User: The target is Effector-associated domain-containing protein: MNGASDFAQRSSEVRHLVATADLPSAIRKTMDLVRDFSGREHLDEVTVVSMTFCEIECGRRRDELNFEAAMQEKKKIARQLLGLVGEVEIHLVEVGHA
The starting antibody Fv is: VH: QVQLVQSGAEVKKPGSSVKVSCKASGGNFKKHSISWVRQAPGQGLEWMGGITPRLDAANYAQKFQGRVTITADESTSTAYMELSSLRSEDTAVYYCARRNREFDEDTGRYKLYLDIWGQGTTVTVSS VL: QSALTQPASVSASPGQSITISCTGTSSEIGGNLWISWYQQHPGKAPKLLIFDVSKRPSGVSHRFSGSKSGNTASLTISGLQAEDEADYYCSSAVPGTGIVFGTGTKVTVL

The two are predicted to dock like this:
Amino acid sequence: MNGASDFAQRSSEVRHLVATADLPSAIRKTMDLVRDFSGREHLDEVTVVSMTFCEIECGRRRDELNFEAAMQEKKKIARQLLGLVGEVEIHLVEVGHA
Amino acid sequence: QVQLVQSGAEVKKPGSSVKVSCKASGGNFKKHSISWVRQAPGQGLEWMGGITPRLDAANYAQKFQGRVTITADESTSTAYMELSSLRSEDTAVYYCARRNREFDEDTGRYKLYLDIWGQGTTVTVSS
Amino acid sequence: QSALTQPASVSASPGQSITISCTGTSSEIGGNLWISWYQQHPGKAPKLLIFDVSKRPSGVSHRFSGSKSGNTASLTISGLQAEDEADYYCSSAVPGTGIVFGTGTKVTVL
Repeated sequence: MNGASDFAQRSSEVRHLVATADLPSAIRKTMDLVRDFSGREHLDEVTVVSMTFCEIECGRRRDELNFEAAMQEKKKIARQLLGLVGEVEIHLVEVGHA
Repeated sequence: QVQLVQSGAEVKKPGSSVKVSCKASGGNFKKHSISWVRQAPGQGLEWMGGITPRLDAANYAQKFQGRVTITADESTSTAYMELSSLRSEDTAVYYCARRNREFDEDTGRYKLYLDIWGQGTTVTVSS
Repeated sequence: QSALTQPASVSASPGQSITISCTGTSSEIGGNLWISWYQQHPGKAPKLLIFDVSKRPSGVSHRFSGSKSGNTASLTISGLQAEDEADYYCSSAVPGTGIVFGTGTKVTVL
């Protein structure tokens, strides 16, 4: 019913999950947000982010990626998620409704 | 620095249309948005709508839906607002303003505010 | 779509502080960080004072500050001066709607 209010709550939740470094939850919530409020291009992008996160975790377990390098890659993922939320936000302001 | 220069004052009869121009100089016209805001004598600011040239997309306030058309010409860095079926209550100063769309890497959010305003265009609709 | 609610007028003596409220819905204010404030002197175009709830653009006096609590945003002007006499508008950029302005507040310096 009130898509703008639902978006505001869910986008705030994603930002909180990023701020607390809960990237698995942030990725999942961003995927749902993009699916509900945007188009396929953004969905494909968040899917690649999810795959990249899994590769980082796999690399850490195989000792192929040290702690500092893994943290830098996760920061990039965090910025990508915030950027995706921002693109959906600005889209909903500029176009009114997706 | 970035400036928005609007077309001159207009006097119109009821039932006619007016088209106000807003030329941007400096800055990246395509990157940002242009909003149109009007102010009737003694009244507050009222957002009419805006356009994002990069998206070729315009959005309109519900009150003006059907009467306002907002367009942009990237080659001249000029936005236009056309208001049709004019009435005396459309007498107002019409402003264009740049809506800043820069991404703030420190906060992880886009900036969305009206940072640069045109000088205003007075439109008078004689009754 | 209703304008954001502001008091019609606020007055104080030079040197005092005033606070202007701006109230809306959760989508307009409470859950929204795209909140800005504009100053308008008579016959002039509006000027940006505050963006993103509390940030000042370059060249805006530190006497102006912004905050938000619940569904109410606030502009505070400390050390009130004669040139602060103007109209003040809040605004939010609302996903699904566009830009919404407040009703405006006339500040009078006594």

Reply: None of these binders has been made or tested; all structures and binding effects are predictions.

User: Numbering sequentially along the heavy chain (HC), light chain (LC) and target, is complex formation favoured or disfavoured by LC L33N?

Reply: Neither; predicted binding is about the same. This CDR-L1 substitution trades a hydrophobic side chain for a polar amide. Neither version is placed reliably on the target, so there are no contacts to compare, and the starting design stays.

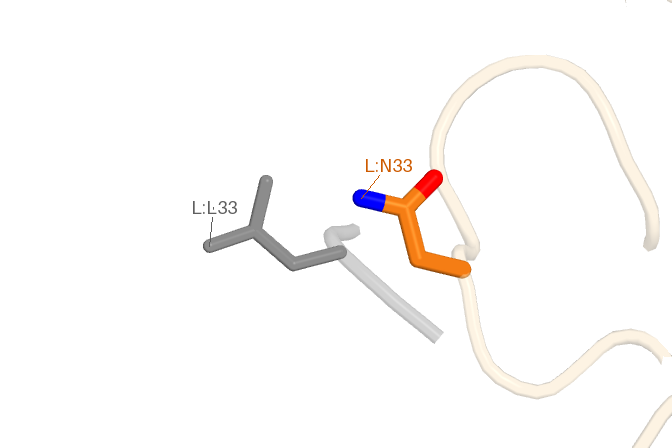
LC L33N, with the old side chain in gray and the new in orange; target residues, blue in close-ups, are too distant to be drawn. Here and below, any dashes link polar atoms that lie close in one sampled model; the text follows the consensus of the predictions, so the two can differ.

User: Could HC R109Q weaken the interaction with the target?

Reply: Yes, it is predicted to weaken it. Glutamine keeps this CDR-H3 position polar but gives up arginine's charge and some of its reach. Without a dependable pose, the loss cannot be traced to a contact.

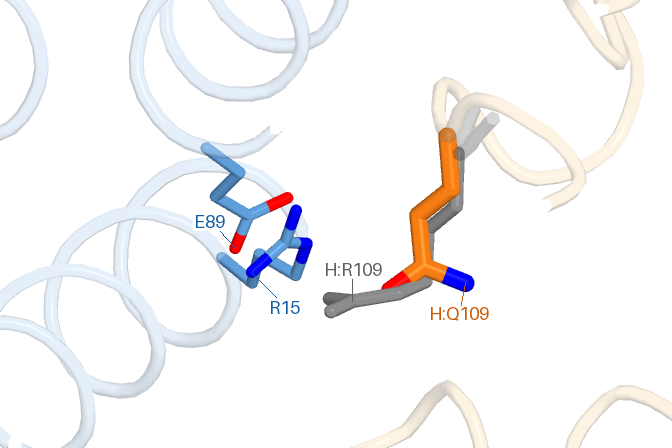
HC R109Q, with target R15 and E89.

User: Will HC T107E with HC R109D let the binder engage the target more strongly?

Reply: No, less strongly, according to the prediction. The pair adds two acids to CDR-H3 and removes a positive charge. A more negative loop may suit the target poorly, but the binding geometry is uncertain and neither substitution is tested alone.

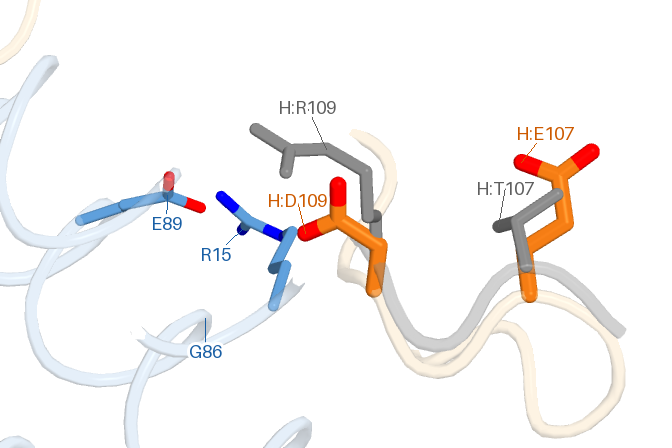
HC T107E and HC R109D, with target R15, G86 and E89.

User: HC R109N: keep or toss, binding-wise?

Reply: Toss; predicted binding worsens. Asparagine, like glutamine, is a neutral amide that fails to stand in for arginine. This suggests that length or charge matters here, though there is no settled pose to show why.

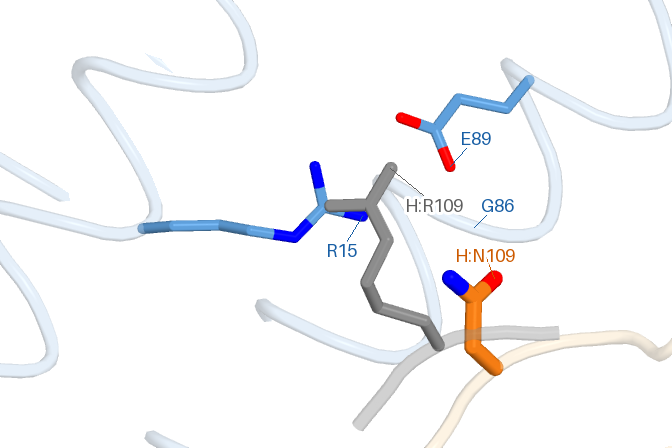
HC R109N, with target R15, G86 and E89.

User: Is HC R101N likely to strengthen binding?

Reply: No, it is expected to weaken it. Another CDR-H3 arginine gives way to a short, neutral side chain. Its reach or charge may be useful, but the modelled complex is too uncertain to identify a partner.

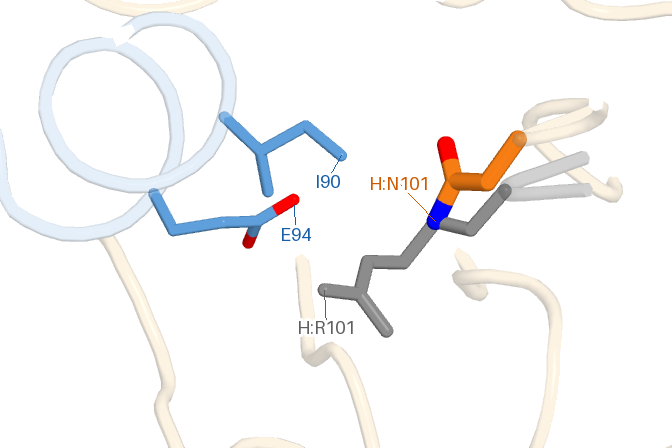
HC R101N, with target I90 and E94.

User: What's the effect of HC R109L with LC G98S on binding?

Reply: Negative, as predicted. Leucine removes a charge from CDR-H3, while serine replaces a flexible glycine in CDR-L3. The result fits a preference for arginine at HC 109, but the two effects cannot be separated and no reliable contacts explain them. The starting design remains the best design so far.

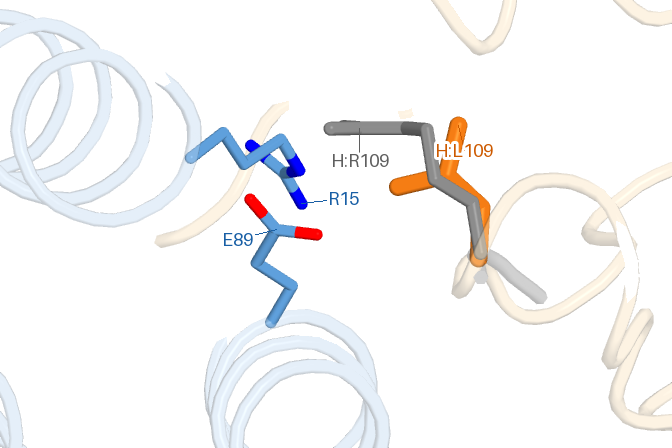
HC R109L, with target R15 and E89.

User: Is complex formation favoured or disfavoured by HC S33G?

Reply: Favoured in the prediction, making this the best design so far. The binder now takes a defined position on the target, although the CDR-H1 glycine makes no consistent contact itself. Removing the serine side chain may free space or let the loop adjust, but that is an inference. HC S33G carries forward.

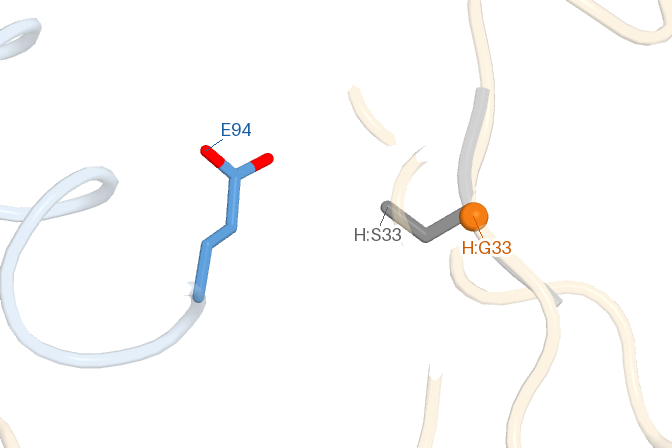
HC S33G, with target E94.

User: Could HC T52I weaken the interaction?

Reply: Yes, modelled binding is weaker. HC T52, in CDR-H2, hydrogen-bonds to target E94 and rests against it; with isoleucine, the binder no longer has a reliable pose. Either the extra bulk or the missing hydroxyl could contribute, and this round cannot distinguish them. Threonine stays.

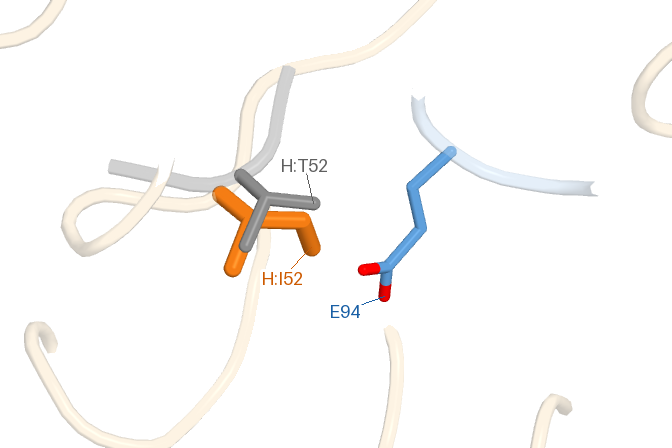
HC T52I, with target E94.

User: Will LC G96F let the binder engage the target more strongly?

Reply: Yes, more strongly, by prediction. The CDR-L3 glycine offers only a backbone hydrogen bond to the backbone of target L92. Phenylalanine preserves that bond and packs against target G3, A4, F37, L92 and H97, while HC R99 gains contact with target E94. The ring plausibly covers a largely nonpolar patch that glycine leaves bare. LC G96F joins the best design so far.

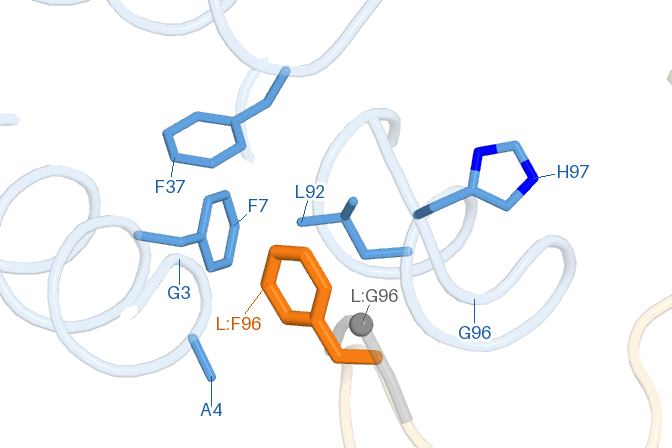
LC G96F, with target G3, A4, F7, F37, L92, G96 and H97.

User: HC R54N: keep or toss?

Reply: Either; predicted binding is about the same. The CDR-H2 arginine only grazes target E87, and asparagine makes no lasting contact, so there seems little to lose. The substitution is not carried forward.

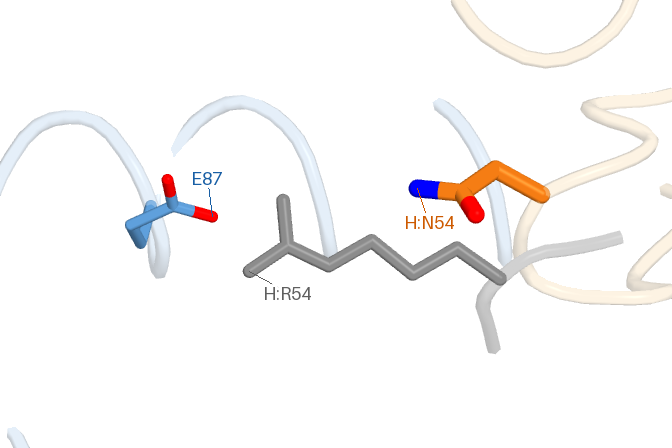
HC R54N, with target E87.

User: Is HC F103S likely to strengthen binding?

Reply: No, it is predicted to be neutral. The CDR-H3 phenylalanine lies against target G83. Serine loses that contact, and HC R99 stops packing against target E94. Both contacts appear dispensable in this setting, but with nothing gained, phenylalanine stays.

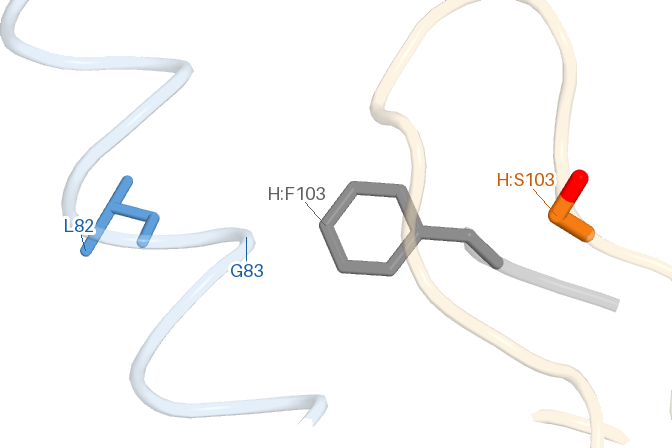
HC F103S, with target L82 and G83.

User: What's the effect of HC L55S on binding?

Reply: Neutral, as computed. The CDR-H2 leucine brushes target E94 and V95, whereas serine has no stable contact. Elsewhere, HC N59 gains a backbone-to-backbone hydrogen bond with target E94, and HC E105 a salt bridge with target R79. These bring no evident net benefit, so leucine stays.

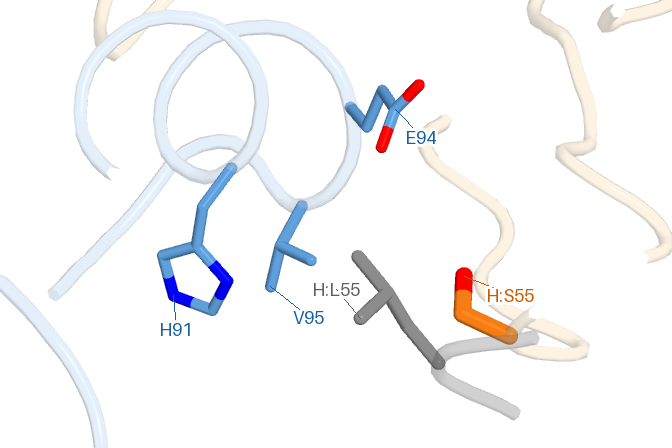
HC L55S, with target H91, E94 and V95.

User: Is complex formation favoured or disfavoured by HC R101H?

Reply: Strongly disfavoured in the prediction. HC R101 reaches from CDR-H3 to pack against target I90 and E94 and form a salt bridge with that glutamate. With histidine, which is shorter and mostly uncharged, the pose becomes unreliable. Together with the asparagine result, this suggests that the position needs arginine's reach and positive charge.

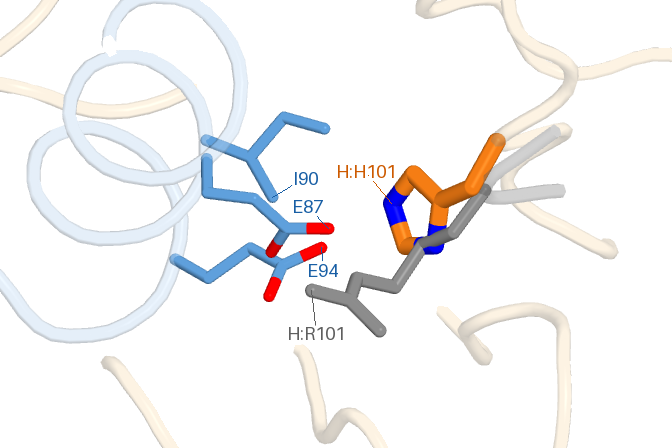
HC R101H, with target E87, I90 and E94.

User: Could HC G108L with LC L33N weaken the interaction?

Reply: Unlikely; the pair is predicted to strengthen it. In CDR-H3, HC G108 makes a backbone hydrogen bond to target R15. Leucine supplies a side chain that packs against target R79 and L82, and HC E105 gains a salt bridge with target R79.

LC 33 has no steady contact before or after, and LC L33N alone was neutral in the starting design. The new nonpolar packing is therefore the likelier explanation, although HC G108L is not tested alone. Both substitutions enter the best design so far.

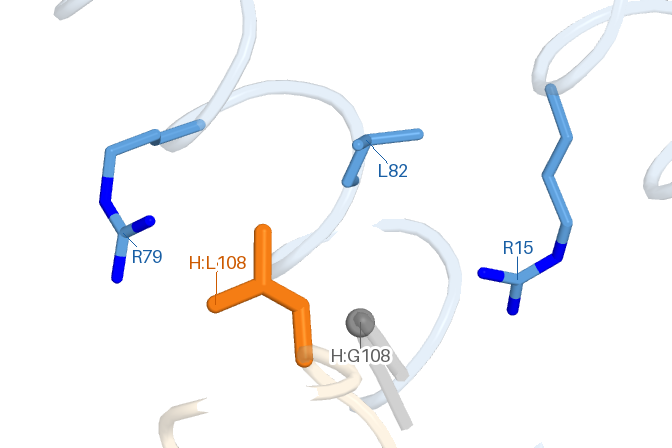
HC G108L, with target R15, R79 and L82.

User: Will HC T52V with HC R99L let the binder engage the target more strongly?

Reply: Yes, modelled binding is stronger, and both carry forward. Beforehand, HC T52 only skims target E94, while HC R99 in CDR-H3 forms a salt bridge with it. Afterwards, valine and leucine both pack against that glutamate. HC A57, N59 and Y110 gain packing with target V95, E94 and G83, respectively. Meanwhile, target E94 loses its salt bridge with HC R54 and its packing with HC L55 and R101.

A closer overall fit may outweigh the lost charge pairs, though neither substitution can be credited alone. Valine also lacks a hydroxyl, so isoleucine's earlier setback may reflect its size, or the different surrounding residues in that round.

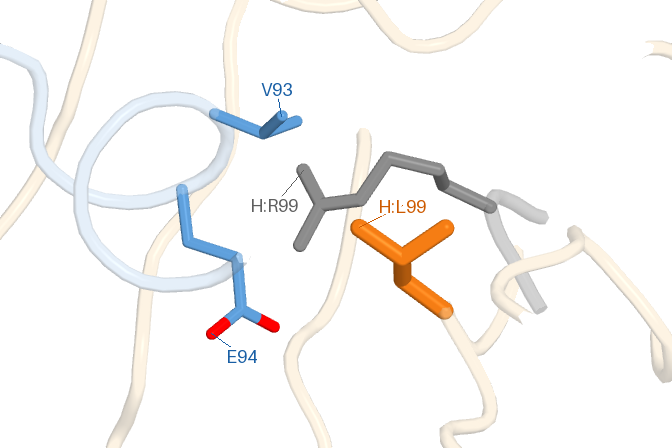
HC R99L, with target V93 and E94.

User: HC Y110F: keep or toss, binding-wise?

Reply: Either; expected binding hardly changes. Both CDR-H3 rings lie along target G83, G86, E87 and I90. Phenylalanine loses the hydrogen bond to target E87, while HC R101 gains a salt bridge to that residue. The ring seems to matter more than the hydroxyl, though the new bridge may compensate. Tyrosine stays.

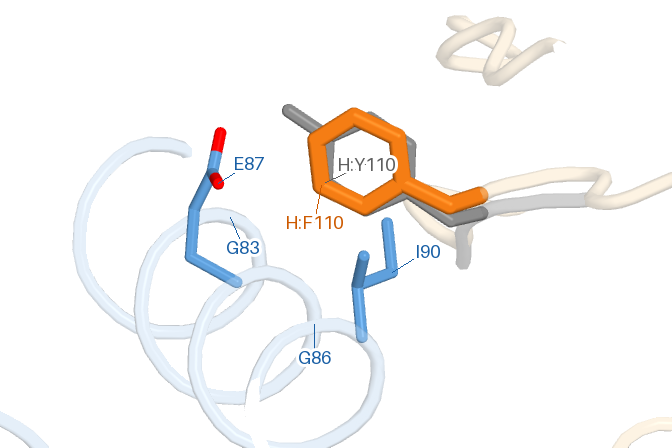
HC Y110F, with target G83, G86, E87 and I90.

User: Is HC G50D with LC F96Y likely to strengthen binding?

Reply: No, it is predicted to weaken it greatly. HC 50, in CDR-H2, makes only glancing contact with target E94 as either glycine or aspartate. Tyrosine at LC 96 keeps the backbone bond and most of phenylalanine's packing but loses target F7. HC A57 and N59 lose their packing with target V95, as does HC L99 with target E94. Gains elsewhere do not make up for this: HC R101 packs against target E94, and HC T107 and LC S26 hydrogen-bond to target R15 and S5, respectively.

Aspartate may repel target E94, and the added hydroxyl may fit the nonpolar patch poorly, but this round cannot separate them. Neither is kept.

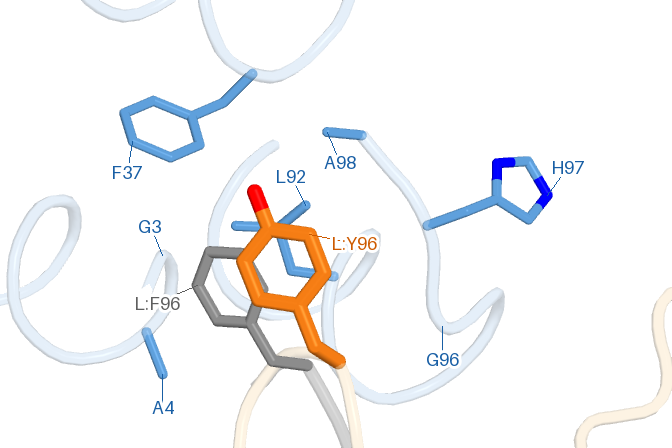
LC F96Y, with target G3, A4, F37, L92, G96, H97 and A98.

User: Which design is best overall, and what does this target want from a binder?

Reply: The best carries HC S33G, T52V, R99L and G108L, with LC L33N and G96F. It is predicted to bind far better than the start, with a confidently modelled interface.

Its sequence is: VH: QVQLVQSGAEVKKPGSSVKVSCKASGGNFKKHGISWVRQAPGQGLEWMGGIVPRLDAANYAQKFQGRVTITADESTSTAYMELSSLRSEDTAVYYCARLNREFDEDTLRYKLYLDIWGQGTTVTVSS VL: QSALTQPASVSASPGQSITISCTGTSSEIGGNNWISWYQQHPGKAPKLLIFDVSKRPSGVSHRFSGSKSGNTASLTISGLQAEDEADYYCSSAVPFTGIVFGTGTKVTVL

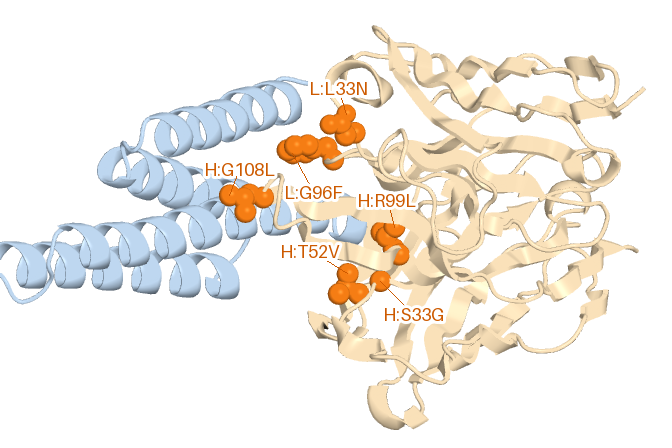
The whole final complex, with the target in pale blue, the binder in pale orange and side chains that differ from the start as orange spheres.

The predictions favour broad packing against the target's helical surface, with a well-placed positive charge. LC 96 suits phenylalanine, which covers target G3, A4, F7, F37, L92 and H97. HC 110 accepts tyrosine or phenylalanine, lying where target G83 and G86 leave room for a ring. Leucine at HC 108 meets target R79 and L82. HC L112 and LC W34, A93 and P95, none of them varied, add packing around target V93.

Around target E94, the favoured arrangement is a salt bridge from HC R101, packing from the HC V52 and L99 pair, and glycine at HC 33. Arginine is also preferred at HC 109, where it rests against target R15; their like charges mean the contacts do not readily explain that preference. HC 54, 55 and 103 tolerate the smaller polar residues tried.

The predictions argue against replacing HC R101 or R109, putting isoleucine at HC 52, or combining aspartate at HC 50 with tyrosine at LC 96.